This site on a bacterial CoA-binding domain protein mixes lysines and polar side chains with hydrophobic ones, across loops, strands and a helix. A binder has to cover the nonpolar surface while finding partners for the charges and hydrogen-bonding groups it takes out of water. All structures and binding outcomes here come from a computational model, and none has been measured.

Target sequence: MTMNHTKRLDFKKIKTIAIVGLSDKPDRPSYKVGKYLLEKGFKIFPINPNIKEVFGLKSYPNLISINQLIDVVDIFRKSEFVEAIVDEAIKIGAKIIWMQEGVINENAATKARSAGLTVVMNMCMMKAHKKC

Starting antibody Fv: VH: DVQLQESGPSLVKPSQTLSLTCSVTGDSISNFLGSWIRKFPGNRLEYMGFVYNIVRKHYNPSLKSRISITRDTSKNQYYLDLNSVTTEDTATYYCANLQEGYWGQGTLVTVSA VL: DIVLTQSPATLSVTPGNSVSLSCRASQSVYDELHWYQQKSHESPRLLIKYASESVSGIPSRFSGSGSGTDFTLSINSVETEDFGMYFCQQSDDLPYTFGGGTKLEIK

Computed backbone of the complex, before any changes:
Amino acid sequence: MTMNHTKRLDFKKIKTIAIVGLSDKPDRPSYKVGKYLLEKGFKIFPINPNIKEVFGLKSYPNLISINQLIDVVDIFRKSEFVEAIVDEAIKIGAKIIWMQEGVINENAATKARSAGLTVVMNMCMMKAHKKC
Amino acid sequence: DVQLQESGPSLVKPSQTLSLTCSVTGDSISNFLGSWIRKFPGNRLEYMGFVYNIVRKHYNPSLKSRISITRDTSKNQYYLDLNSVTTEDTATYYCANLQEGYWGQGTLVTVSA
Amino acid sequence: DIVLTQSPATLSVTPGNSVSLSCRASQSVYDELHWYQQKSHESPRLLIKYASESVSGIPSRFSGSGSGTDFTLSINSVETEDFGMYFCQQSDDLPYTFGGGTKLEIK
Repeated sequence: MTMNHTKRLDFKKIKTIAIVGLSDKPDRPSYKVGKYLLEKGFKIFPINPNIKEVFGLKSYPNLISINQLIDVVDIFRKSEFVEAIVDEAIKIGAKIIWMQEGVINENAATKARSAGLTVVMNMCMMKAHKKC
Repeated sequence: DVQLQESGPSLVKPSQTLSLTCSVTGDSISNFLGSWIRKFPGNRLEYMGFVYNIVRKHYNPSLKSRISITRDTSKNQYYLDLNSVTTEDTATYYCANLQEGYWGQGTLVTVSA
Repeated sequence: DIVLTQSPATLSVTPGNSVSLSCRASQSVYDELHWYQQKSHESPRLLIKYASESVSGIPSRFSGSGSGTDFTLSINSVETEDFGMYFCQQSDDLPYTFGGGTKLEIK
């Protein structure tokens, strides 16, 4: 079994990560993963309409409001919300859809792949990065 | 080794359309936020807008309906059209990828009768 | 539009001394503030992105700091090649805007 982080992915080519469902509460997985990725030198774009900022970074209400190209859309939302997030990710030209642990949506994955995006599903991006 | 290069006329008459081309080498514009910026006499820089694709683009409201930014991925080029120019549009025009910090050399366009 | 106010307009310095250039935004731009150098007859050159992030190929004597509305570009031990114009640019909200610039000149 190939390591999941190497399925056509090179973390050195990833510069910008939008984290959908990033919480400002330190005990939440999205906060821990977001903080880890920020500390490792990735540019983080928090997506959470319920907060104004986290880590001193602006929180965006949605992906469309980001005016820069995003390499990875990292998803901490319930599986039922993933397809709408993928629709936005395609519109903004994202390269990778990353569904965190417990986030599984095969219809969204098929849509993303058909649009040319790489999909990682049901995997923690922090754990995958640590195995590099 | 990404390079951007502006081309087009250096002199345009008032009321005409200013048309410029940005040619990109070393990377594909399919993943490129192509911006246009101009520098007026007196060193004031103005962001004009960007194009990513035919549905995702932005134009500075100060230019309203006078501006159009388009692209052609088969030629690896993007374009600026500025309609109904006046002498106040005299500036050095740059194409750029602001996210990555790549700029063309700039081209001076003078609007004069 | 977000207004970026740069100060001073002109800064005279003897090579070897250190300087700080200021950029103030009319509203918070968080960390979405970038610094450019532009020498005569050249295009702008990105020095610092996202307030303080270094750019490959830029000498380490350039550093940035600040967040929100107040930002600083620092140049330690200015060299003769550093003279020229310096602009800040925000990417928080469209249209993007630039500051009026600071001219760094030899004293």

The prefixes H: and L: mark the binder's heavy and light chains, and residues without a prefix belong to the target. Numbering runs sequentially along each chain and follows no antibody scheme.

In the starting model, the heavy chain gathers around the target loop that includes N67, Q68 and L69, reaching I92 and G93 beyond it. The light chain meets the same loop, along with K43 and K58.

## Trial 1: H:L33I

By the model's reckoning, H:L33I gives a far weaker binder than the starting design. H:L33, in CDR-H1, rests against Q68 and L69, whereas the isoleucine variant cannot be placed reliably on the target. Isoleucine is just as hydrophobic but branches closer to the backbone, so shape may matter here, though there are no new contacts to confirm this. Leucine stays.

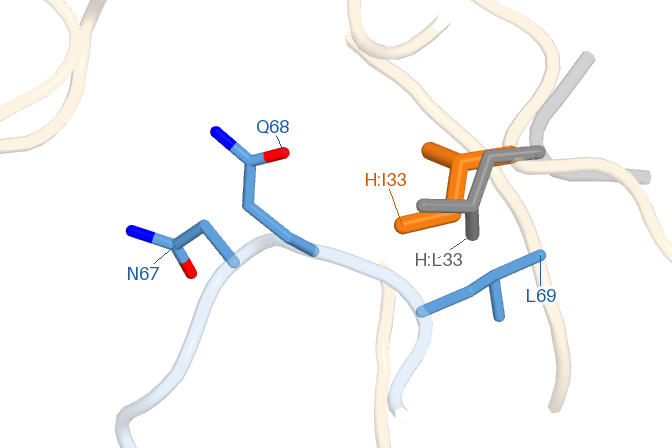
H:L33I near N67, Q68 and L69, with the old side chain gray, the new one orange and target residues blue. Dashes in these pictures mark polar contacts in a single prediction; a bond that most other predictions lack is treated as absent in the text.

## Trial 2: L:Y50P and L:L94R

Taken together, L:Y50P and L:L94R are predicted to disfavor binding. In CDR-L2, tyrosine lies against K43 and hydrogen-bonds to Q68, while proline only grazes K43. In CDR-L3, arginine replaces leucine's packing on N67 with a hydrogen bond. The L:D31 salt bridge to K43 disappears, although H:Y52 and H:V55 gain contact with I92 and K91, respectively. Poorer coverage of K43 is a plausible cost, but the edits cannot be separated, and neither is kept.

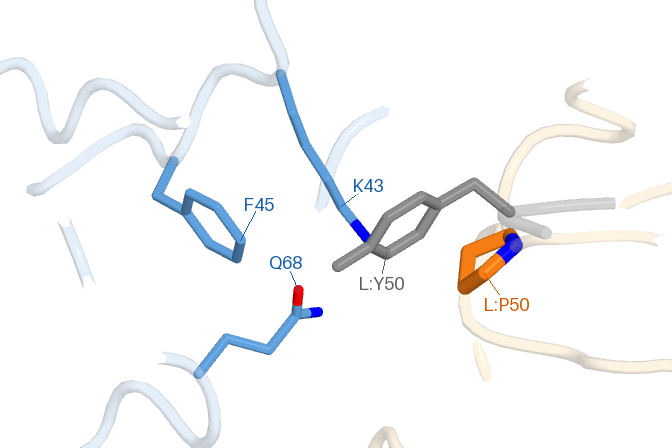
L:Y50P beside K43, F45 and Q68.

## Trial 3: H:N53S and H:R56Y

For this binder, H:N53S with H:R56Y is expected to hinder binding severely. Both sit in CDR-H2. H:N53 only brushes K91, but H:R56 packs against I92 and hydrogen-bonds to the backbone of I66 and I92. The variant yields no dependable pose. Tyrosine cannot reproduce arginine's spread of hydrogen-bond donors, which makes it the likelier cause, though serine may contribute. The starting design remains the best so far.

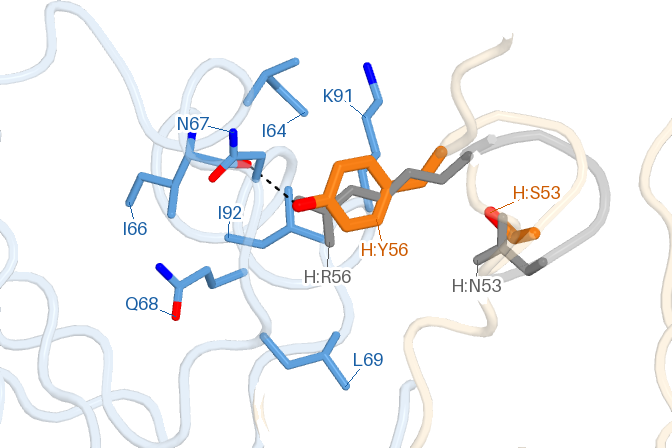
H:R56Y and H:N53S with the target stretches I66 to L69 and K91 to I92.

## Trial 4: L:Y50F

In terms of predicted binding, L:Y50F is an improvement over the best design so far. The ring still lies against K43, but removing the hydroxyl ends its hydrogen bond to Q68, and L:E32 also lets go of Q68. The lost contacts do not explain a gain. One inference is that this position mainly needs a flat surface against the lysine's hydrocarbon stem, and that the hydroxyl does not repay the cost of leaving water. L:F50 is carried forward.

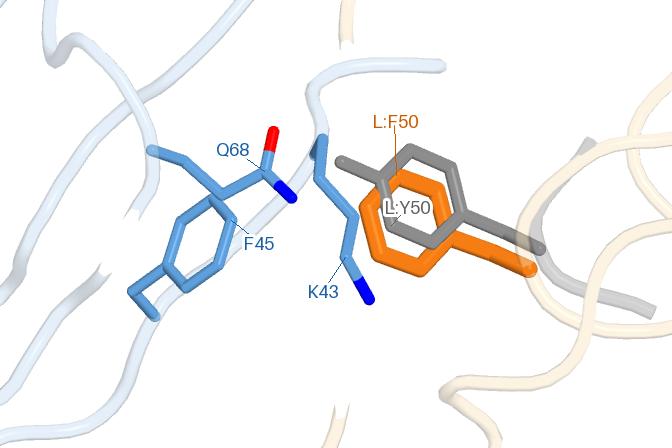
L:Y50F beside K43, F45 and Q68.

## Trial 5: H:R56I and L:F50E

Scoring H:R56I with L:F50E suggests much poorer binding to the target. In the best design so far, H:R56 bonds to the backbone of Q68 as well as I66 and I92, and L:F50 covers K43. The model finds no trustworthy arrangement for the variant. Isoleucine has no side-chain donors, and glutamate trades the ring for a charge, so either edit could be responsible. Both are dropped.

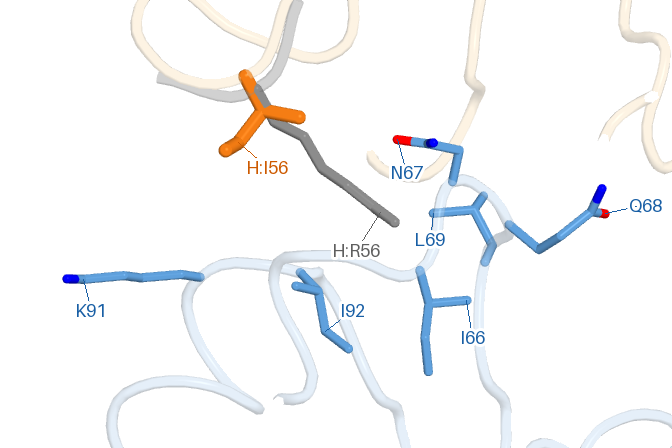
H:R56I near I66, Q68 and I92, with the variant laid onto the earlier design's pose.

## Trial 6: H:Y52V

The model rates the H:Y52V variant a weaker binder than the best design so far. This CDR-H2 tyrosine spans L69 and G93, while valine reaches only L69. New contacts appear elsewhere: H:N53 bonds to the K91 backbone, L:S91 bonds to Q68, and L:Y96 packs against N67. They do not compensate. Glycine leaves the backbone open for a ring to lie on, and valine is probably too short to use that surface. Tyrosine is retained.

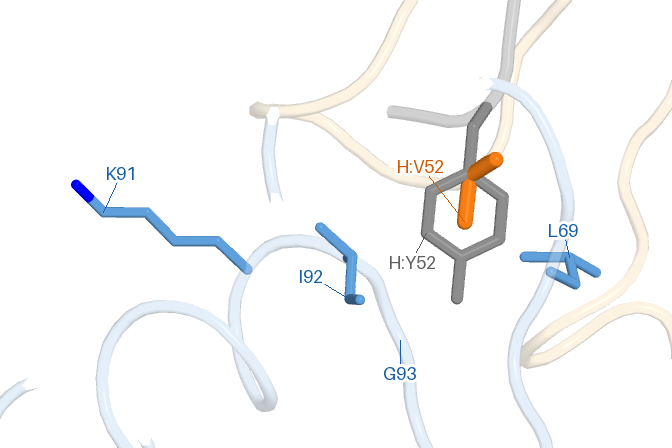
H:Y52V near L69, I92 and G93.

## Trial 7: H:Y52F and L:Y30H

As a pair, H:Y52F and L:Y30H appear to favor binding in the model. Phenylalanine keeps the contacts with L69 and G93, suggesting that the ring suffices there. In CDR-L1, where tyrosine now touches E53 and K58, histidine adds L57. H:N53 gains a hydrogen bond to the K91 backbone, while the salt bridges from H:E100 to K15 and from L:D92 to K58 are lost. Better packing may outweigh these ion pairs, but neither edit can be credited alone. Both are carried forward.

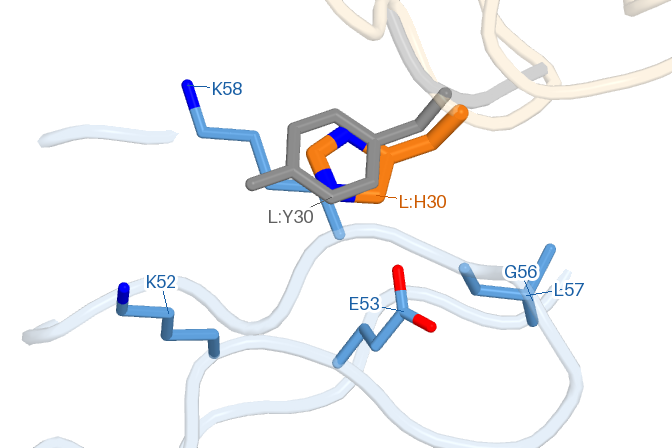
L:Y30H against E53, L57 and K58.

## Trial 8: H:F52W and H:R56H

For this binder, H:F52W with H:R56H carries a large predicted penalty. Tryptophan keeps L69 but exchanges G93 for N67 and I92. Histidine touches I64 and retains neither arginine's backbone hydrogen bonds nor its packing on I92. The shorter side chain probably cannot reach those carbonyls, and the larger ring may also disturb the fit of CDR-H2. Neither edit is adopted.

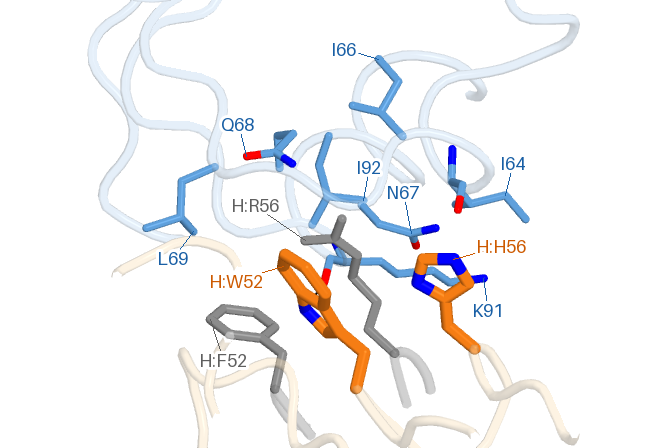
H:R56H and H:F52W near I64, N67, L69 and I92.

## Trial 9: L:H30Y and L:E32Y

In terms of computed binding, L:H30Y with L:E32Y is a step backward from the best design so far. The restored L:Y30 touches K58 but lacks histidine's contacts with E53 and L57. Also in CDR-L1, L:Y32 preserves the hydrogen bond that glutamate now makes to Y60 and adds packing against K43. The salt bridges to K15 and K58 return, without rescuing the result. Added bulk may shift the loop, or the acid may be missed among the target's lysines. The pair is set aside.

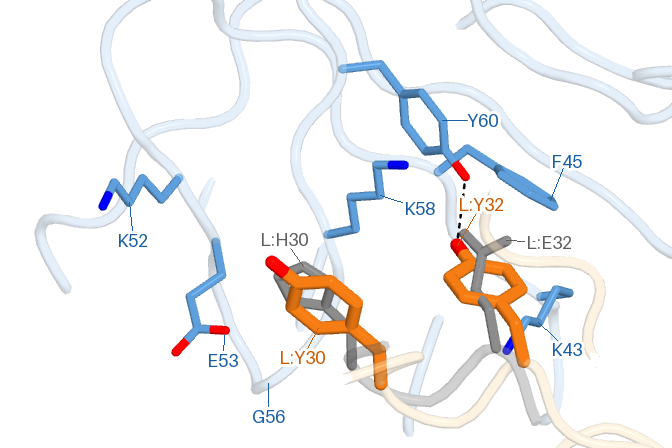
L:H30Y and L:E32Y near K43, E53, K58 and Y60.

## Trial 10: L:F50E and L:L94K

Scoring L:F50E with L:L94K predicts far poorer binding. Glutamate keeps contact with K43 and forms a salt bridge to it, as does L:E32, which gives up Y60. Lysine hydrogen-bonds to N67 where leucine had packed. These polar contacts look attractive, yet they may not repay the loss of nonpolar surface and the cost of desolvating charges. Clustering acids around K43 could also introduce repulsion. The blame cannot be divided, and both edits are discarded.

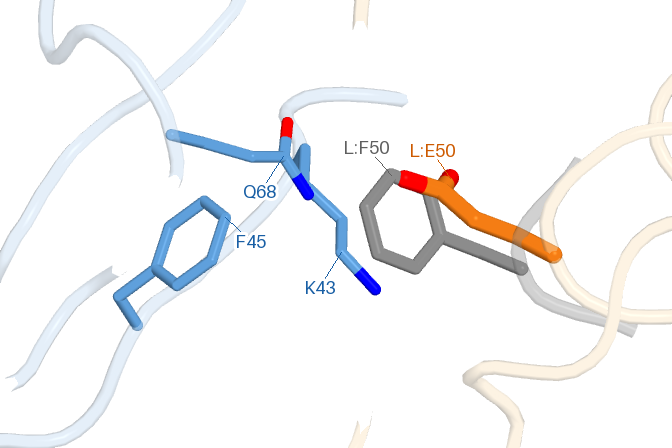
L:F50E beside K43, F45 and Q68.

## Trial 11: L:F50W and L:Y96H

By the model's reckoning, the variant with L:F50W and L:Y96H is a stronger binder than the best design so far. Tryptophan extends the packing from K43 to F45 and Q68. In CDR-L3, histidine loses tyrosine's hydrogen bond to the N67 backbone and makes only marginal contact with that residue. H:E100 and L:D92 regain their salt bridges to K15 and K58. The broader ring is the most evident explanation, although it is not tested alone. Both edits are carried forward.

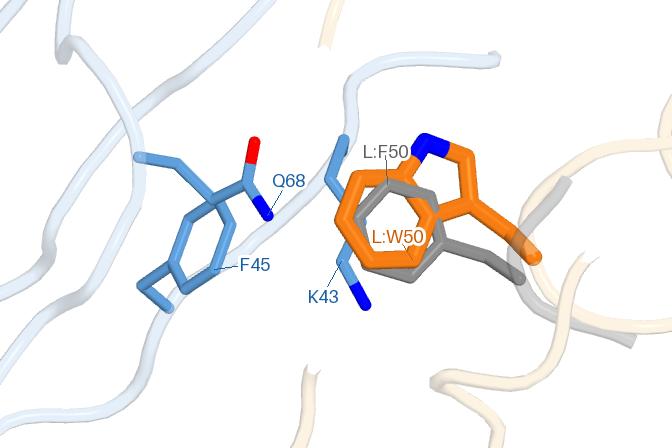
L:F50W beside K43, F45 and Q68.

## Trial 12: L:H30Y and L:D92S

Combined, L:H30Y and L:D92S are predicted to favor binding. Tyrosine now covers E53, L57 and K58, just as histidine does. In CDR-L3, serine preserves the backbone hydrogen bond to K58, and neighboring L:D93 takes over the salt bridge. K58 thus keeps a partner with less negative charge crowded nearby, which may help. Since L:H30Y also occurs in trial 9, its value cannot be read apart from its companion edits and background. Both edits are kept.

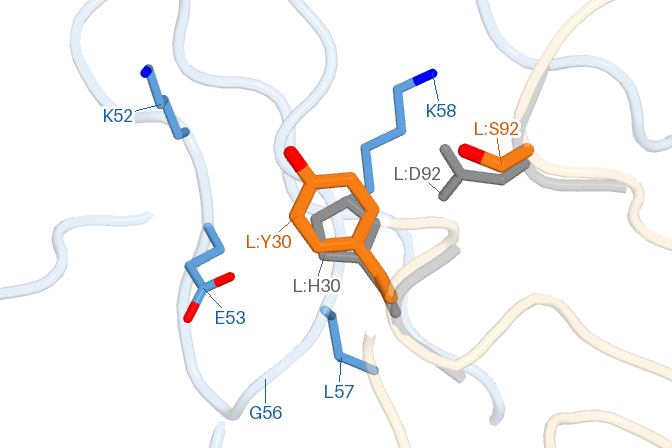
L:H30Y and L:D92S near E53, L57 and K58.

## Trial 13: H:V55W and L:Y30N

For this binder, H:V55W with L:Y30N is computed to hinder binding greatly. In CDR-H2, tryptophan touches K91 as valine does, so its bulk brings no new partner. Asparagine keeps L57 but loses E53 and K58. Losing the ring over this target loop probably contributes, though a cost from tryptophan cannot be excluded. Neither edit is retained.

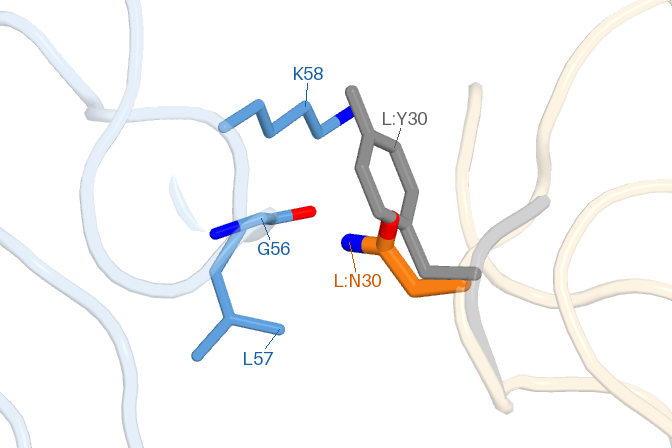
L:Y30N near G56, L57 and K58, with the old binder laid onto the new pose.

## Trial 14: H:L33I and H:R56Q

In terms of modelled binding, H:L33I with H:R56Q falls short of the best design so far. Isoleucine here preserves the packing on Q68 and L69, so it can be accommodated in this background. Glutamine still touches I92 but makes none of arginine's backbone hydrogen bonds. H:F50 gains contact with N67, while H:V55 leaves K91 and H:E100 loses K15. The missing hydrogen bonds are a plausible cause, but trial 1 also implicates isoleucine. Both edits are rejected.

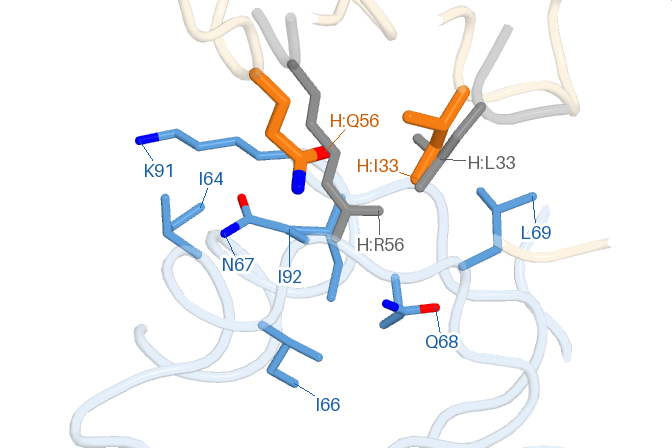
H:R56Q and H:L33I near I66, Q68, L69 and I92.

## The final design and its target

The best design overall comes from trial 12. It carries H:Y52F, L:Y50W, L:D92S and L:Y96H, with L:Y30 back to its original identity. Its interface is modelled with confidence, and it is predicted to bind far better than the starting design.

Final sequences: VH: DVQLQESGPSLVKPSQTLSLTCSVTGDSISNFLGSWIRKFPGNRLEYMGFVFNIVRKHYNPSLKSRISITRDTSKNQYYLDLNSVTTEDTATYYCANLQEGYWGQGTLVTVSA VL: DIVLTQSPATLSVTPGNSVSLSCRASQSVYDELHWYQQKSHESPRLLIKWASESVSGIPSRFSGSGSGTDFTLSINSVETEDFGMYFCQQSSDLPHTFGGGTKLEIK

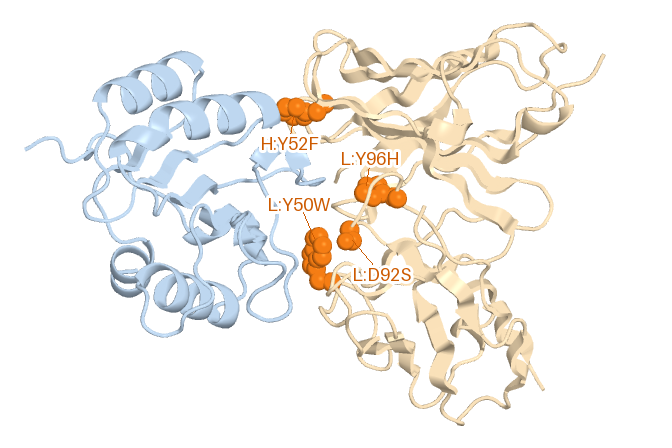
The final complex, with the target pale blue, the binder pale orange and side chains that differ from the start as orange spheres.

On the heavy chain, the predictions favor leucine at H:33 against Q68 and L69, alongside H:Q99, which packs there and bonds to the L69 backbone. H:52 suits a phenylalanine-sized ring across L69 and G93. H:56 suits arginine, whose long side chain reaches the backbone of I66, Q68 and I92. Every variant lacking it fares worse, though each carries a second edit.

On the light chain, they favor a broad aromatic face at L:50 over K43, F45 and Q68, a ring at L:30 over E53, L57 and K58, and leucine at L:94 against N67. The acids L:D31, L:D93 and H:E100 pair with K43, K58 and K15, but gaining salt bridges does not reliably improve the predictions. They argue against shrinking H:52 to valine and, less directly, against losing the rings at L:30 and L:50 or placing a positive charge at L:94.